# Designing a minibinder for a bacterial target

The target is a bacterial pyridoxamine 5'-phosphate oxidase N-terminal domain-containing protein.

Target sequence: MTKQLTEFTAQKTILLKTFKRDGTPIGTPINIAVEGDHAYIRTYDAAWKAKRMRNDPRVEIAPSTFRGVPTGEPVNARVRLLDGAEARHAATLLARKHRLLHGFLVPLFHRLKKYKTLHYEVRLDVP

Starting binder: SEREAEALFEEVKGQTERLADRAHAEGNPLATDELEQVNLVVWFINDLGDPEVRIALLEEVARFLRLFE

All structures and binding outcomes here are computed predictions, and none has been measured.

## Helices facing the target's arginines

What verdict describes the effect on binding of swapping the binder's E to S at position 17 and Q to L at position 37?

Prediction: Decline, and a large one. Binder E17 originally forms a salt bridge with target R67, while Q37 rests against target L101. The candidate cannot be placed reliably, so contacts cannot explain the loss. The starting design remains the baseline.

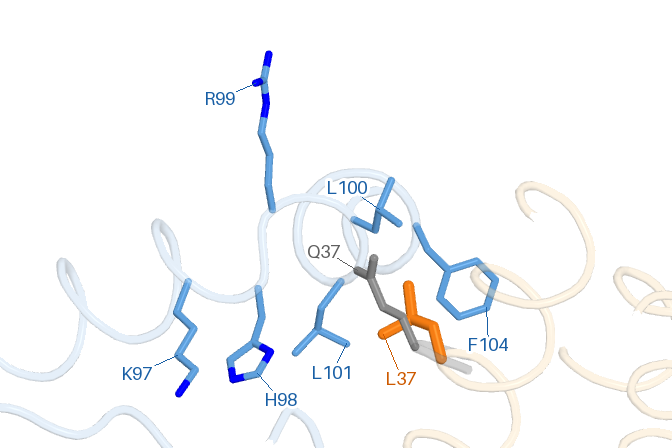
Q to L at position 37 near target H98, L101 and F104, with the old side chain gray, the new one orange and target residues blue. Dashes in these pictures mark polar contacts in a single prediction; the discussion ignores those that don't recur across predictions.

Might E to D at position 34 with E to H at position 60 bind more poorly?

Prediction: Yes, poorer binding is expected. In the baseline, binder E34 touches target F104, and E60 pairs with target R111. Histidine gives up that negative charge, but the candidate's placement is too uncertain to establish a cause.

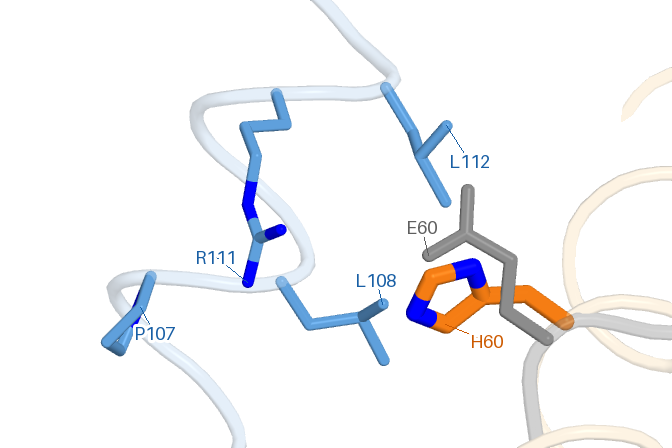
E to H at position 60, near target L108 and R111.

Is binding diminished by F to E at position 44 with E to D at position 60?

Prediction: No, it is enhanced, and this becomes the baseline. Position 44, in the second helix, keeps touching target Y44 and trades contact with target I30 for a salt bridge to R42. The shorter binder D60 still reaches target R111. The added charge pair plausibly helps, though neither swap is tested alone.

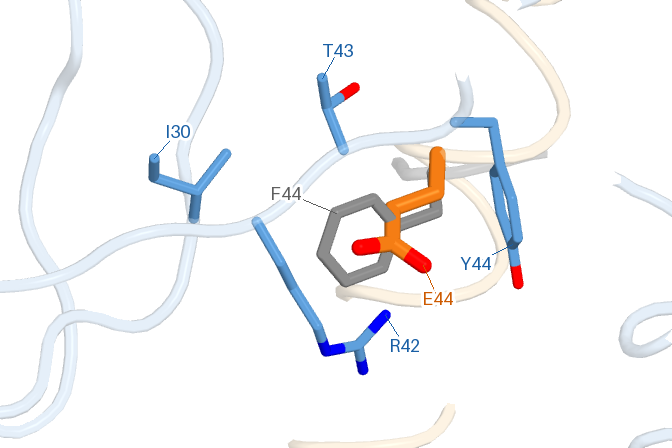
F to E at position 44, near target I30, R42 and Y44.

## Around the target's loops

After W to F at position 43 and D to W at position 47, does binding go down?

Prediction: Yes, steeply. Binder F43 keeps target P29 but exchanges T28 for R67. Binder W47 gains a hydrogen bond to target T28, yet loses aspartate's salt bridges to K49 and R52, which added bulk probably cannot replace.

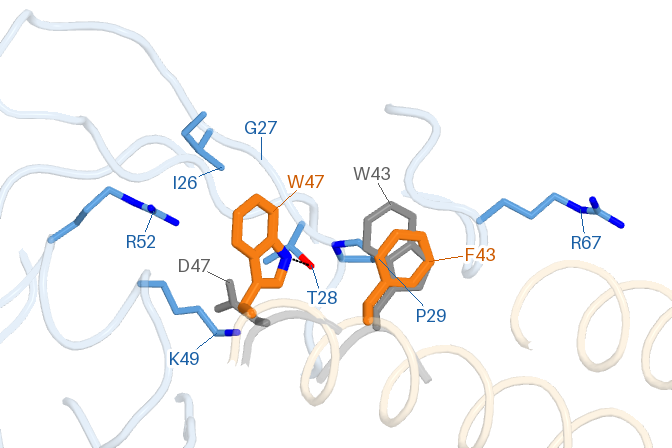
D to W at position 47 and W to F at position 43, near target T28, P29, K49 and R52.

What follows for binding from E to R at position 17 and L to I at position 67?

Prediction: Decline. In the first helix, arginine puts a positive charge beside target R67, where there was a salt bridge. In the third, binder I67 loses leucine's contact with target F104. Either change could contribute.

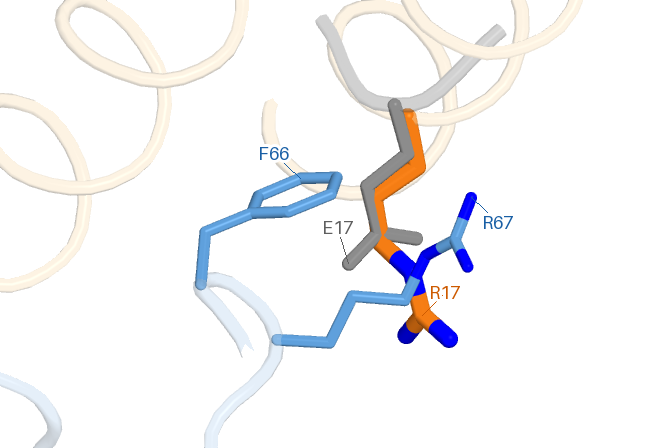
E to R at position 17, near target F66 and R67.

Should we expect poorer binding from E to V at position 44 with V to Y at position 53?

Prediction: Yes, far poorer. Valine still meets target Y44 but cannot pair with R42. Binder Y53 reaches target K114 as well as Y115. The lost salt bridge is a likely cause, although the bulky tyrosine may share the blame.

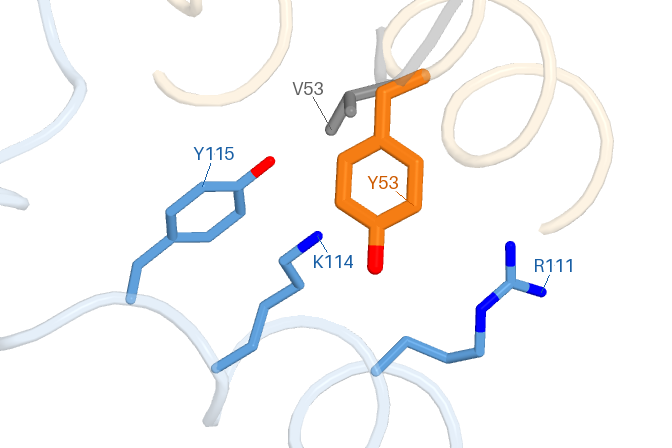
V to Y at position 53, near target K114 and Y115.

Do L to Y at position 30 and N to D at position 39 diminish binding?

Prediction: Yes, it is diminished. Binder Y30 adds target H102 to its contact with L101. Binder D39 loses the hydrogen bond to target F66's backbone, as aspartate lacks asparagine's donor group. The salt bridge from binder E17 to target R67 also disappears.

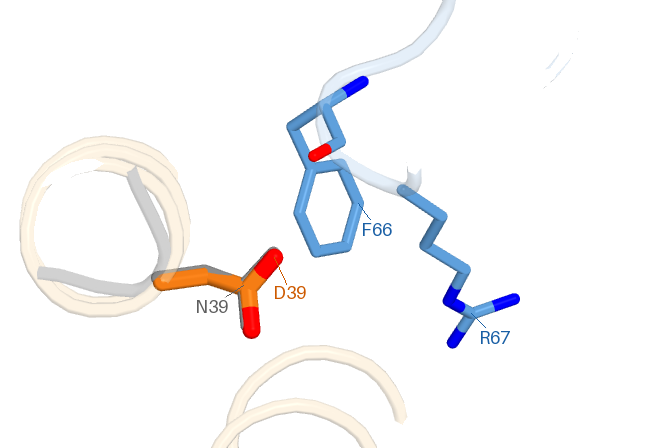
N to D at position 39, near target F66 and R67.

## Along the second and third helices

With E to I at position 34 and D to E at position 60, does binding fall?

Prediction: No, it rises, and both swaps enter the baseline. Binder E34 had been hydrogen bonding to the backbone of target L101 and H102; isoleucine instead lies against F104, and may suit this greasy patch better. Position 60 returns to glutamate and keeps its salt bridge to target R111. Their contributions cannot be separated.

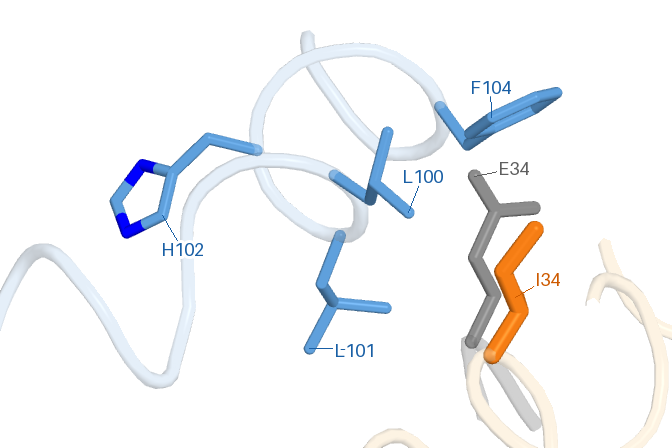
E to I at position 34, near target L101, H102 and F104.

Which word sums up binding after L to Y at position 40 and V to I at position 53?

Prediction: Decline. Binder L40 sits against target P29, whereas tyrosine reaches I30, N31 and H98. Binder I53 makes fuller contact with target Y115. Leucine's fit may matter more than these additions, but the contacts do not settle it.

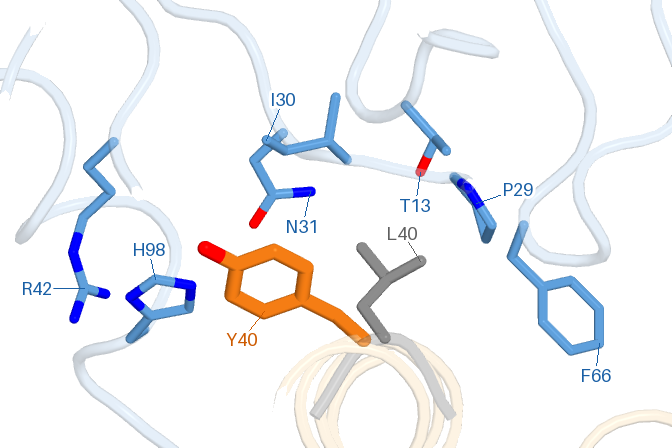
L to Y at position 40, near target P29, I30, N31 and H98.

Might Q to S at position 37 with N to M at position 39 weaken binding?

Prediction: No, binding should be similar, and the baseline stays. Hydrogen bonds to target N31 and the F66 backbone vanish, but binder W43 picks up a bond to that backbone, perhaps compensating.

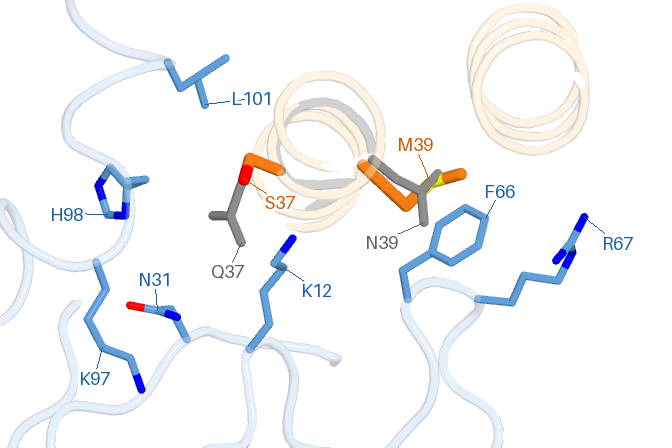
Q to S at position 37 and N to M at position 39, near target N31, F66 and L101.

## The binder's loop and the surrounding helices

Is binding reduced by G to P at position 49?

Prediction: No, it is enhanced, and proline joins the baseline. Glycine in this loop only grazes target A46 and W48, while the proline ring nestles against both. Proline also restricts the backbone, which may steady the loop.

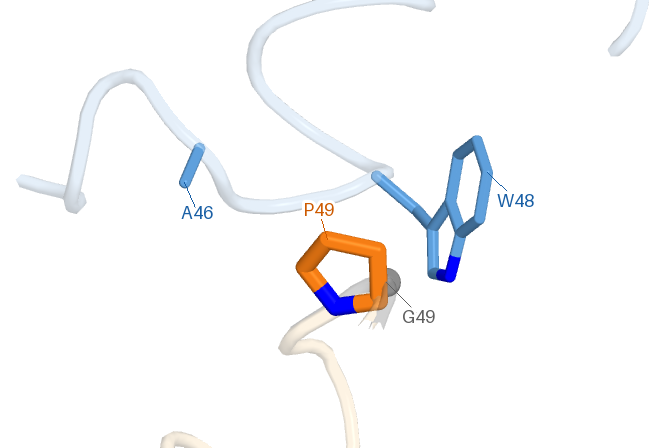
G to P at position 49, near target A46 and W48.

Does binding drop after A to I at position 20 and F to I at position 64?

Prediction: No, it stays about level, and neither swap is kept. Position 20 touches target F66 either way, while binder I64 only brushes target F104 and L105, where the ring made firm contact. The contacts do not show why this costs so little.

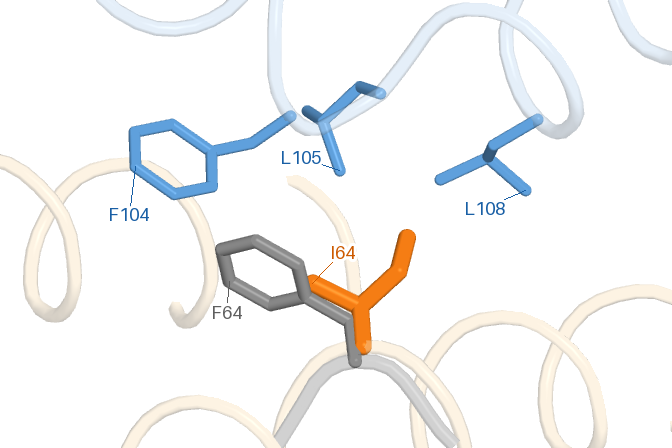
F to I at position 64, near target F104, L105 and L108.

What is the verdict on binding for E to Q at position 17 with D to F at position 47?

Prediction: Decline, by a wide margin. Binder Q17 holds target R67 with a hydrogen bond in place of a salt bridge. Binder F47 touches target T28 and A47 but loses the salt bridges to K49 and R52 and the backbone bonds to W48 and K49, probably the heavier cost.

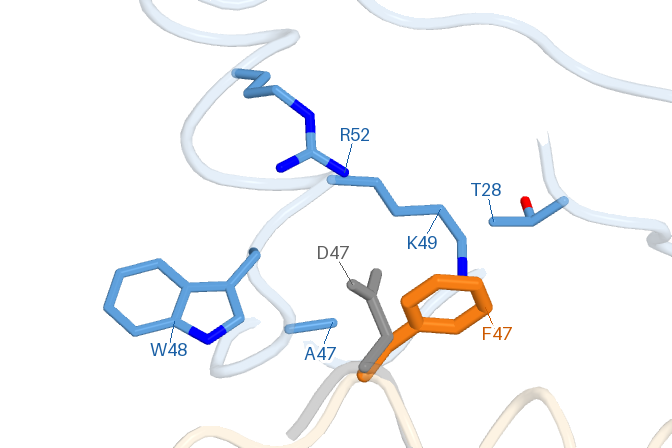
D to F at position 47, near target W48, K49 and R52.

Would D to N at position 47 alone be expected to bind more poorly?

Prediction: Yes, more poorly. Asparagine is nearly the same shape and still bonds to the backbone of target W48 and K49, but forms no salt bridges with K49 and R52. This single swap suggests that the charge itself matters.

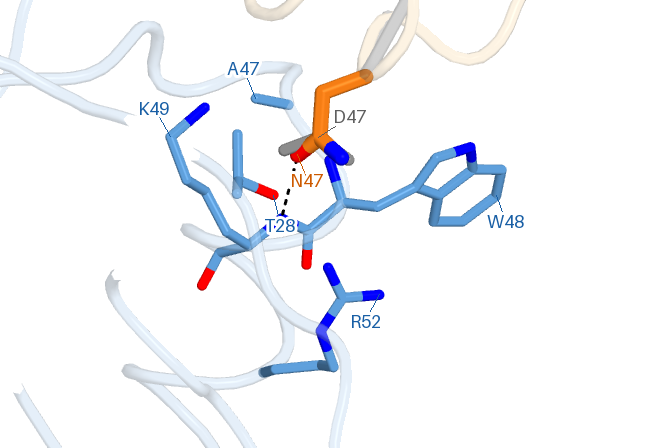
D to N at position 47, near target W48, K49 and R52.

Is binding diminished by L to Y at position 48?

Prediction: Yes, diminished. This loop residue keeps its contacts with target Y44 and Y115 and adds A46, so lost contact is not the explanation. The larger, more polar ring may simply fit less comfortably.

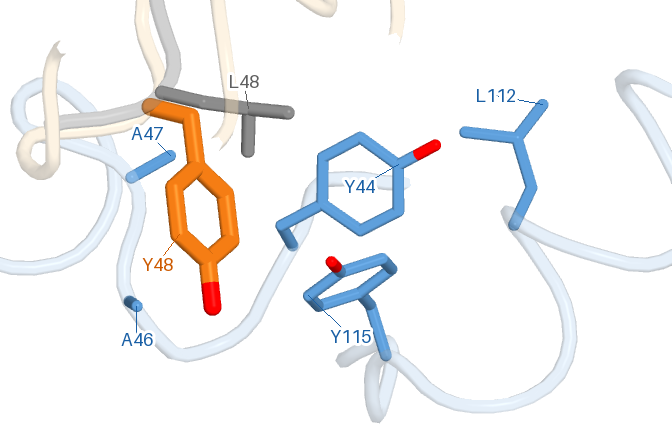
L to Y at position 48, near target Y44, A46 and Y115.

After V to L at position 38 and V to M at position 61, does binding go down?

Prediction: No, it holds about level, and the baseline is unchanged. Binder L38 settles against target L105, while position 61 lets go of target L108. The gain and loss may cancel.

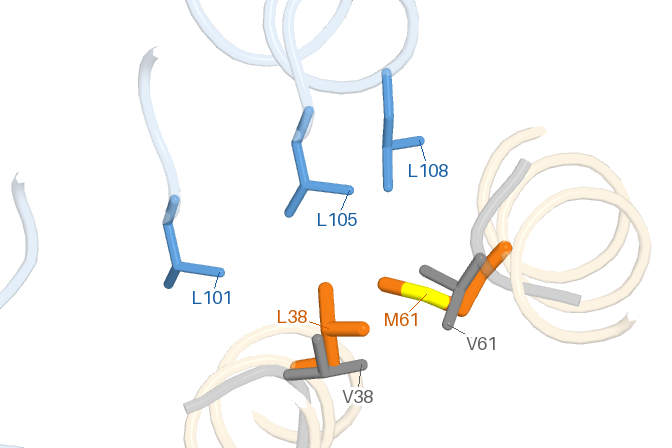
V to L at position 38 and V to M at position 61, near target L101, L105 and L108.

What change in binding comes from E to Q at position 17 with D to E at position 33?

Prediction: None, or close to it, so the baseline stands. Salt bridges to target R67 and K12 are lost, though binder Q17 still lies against target F66 and R67. These two charge pairs appear dispensable here.

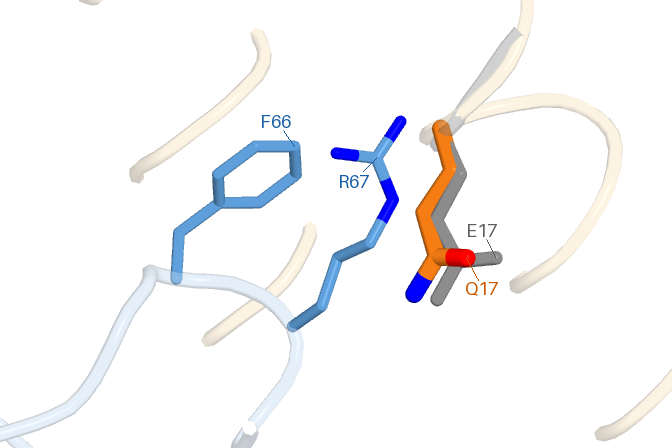
E to Q at position 17, near target F66 and R67.

## The whole interface

The best candidate carries E to I at position 34, F to E at position 44 and G to P at position 49. It is predicted to bind far better than the start, with a confidently modelled interface.

Final binder: SEREAEALFEEVKGQTERLADRAHAEGNPLATDILEQVNLVVWEINDLPDPEVRIALLEEVARFLRLFE

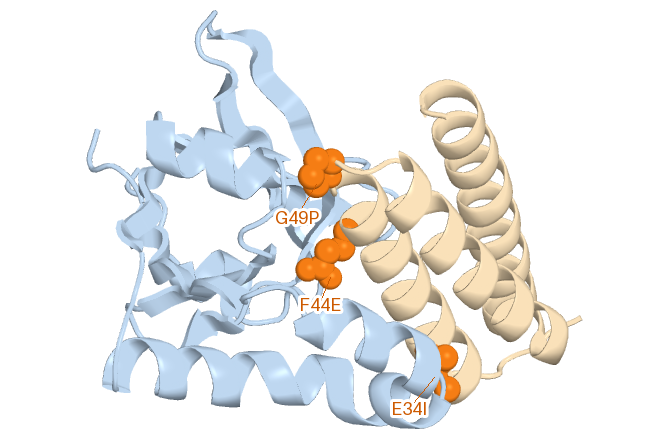
The final complex, with the target pale blue, the binder pale orange and side chains that differ from the start as orange spheres.

The predictions favor acidic side chains facing the target's positive charges. The clearest case is binder D47, beside target K49 and R52. Binder E44 facing target R42 is supported by paired swaps, and either acid at position 60 reaches target R111.

They also favor moderately sized nonpolar residues: binder P49 against target A46 and W48, and binder L48 against target Y44 and Y115. Less certainly, they favor I34 on target F104 and L40 on target P29.

The swaps to avoid are neutral or aromatic residues at position 47 and tyrosine at 48. Paired swaps also caution against valine at 44, tyrosine at 40 or 53, aspartate at 39, and a positive charge at 17 beside target R67.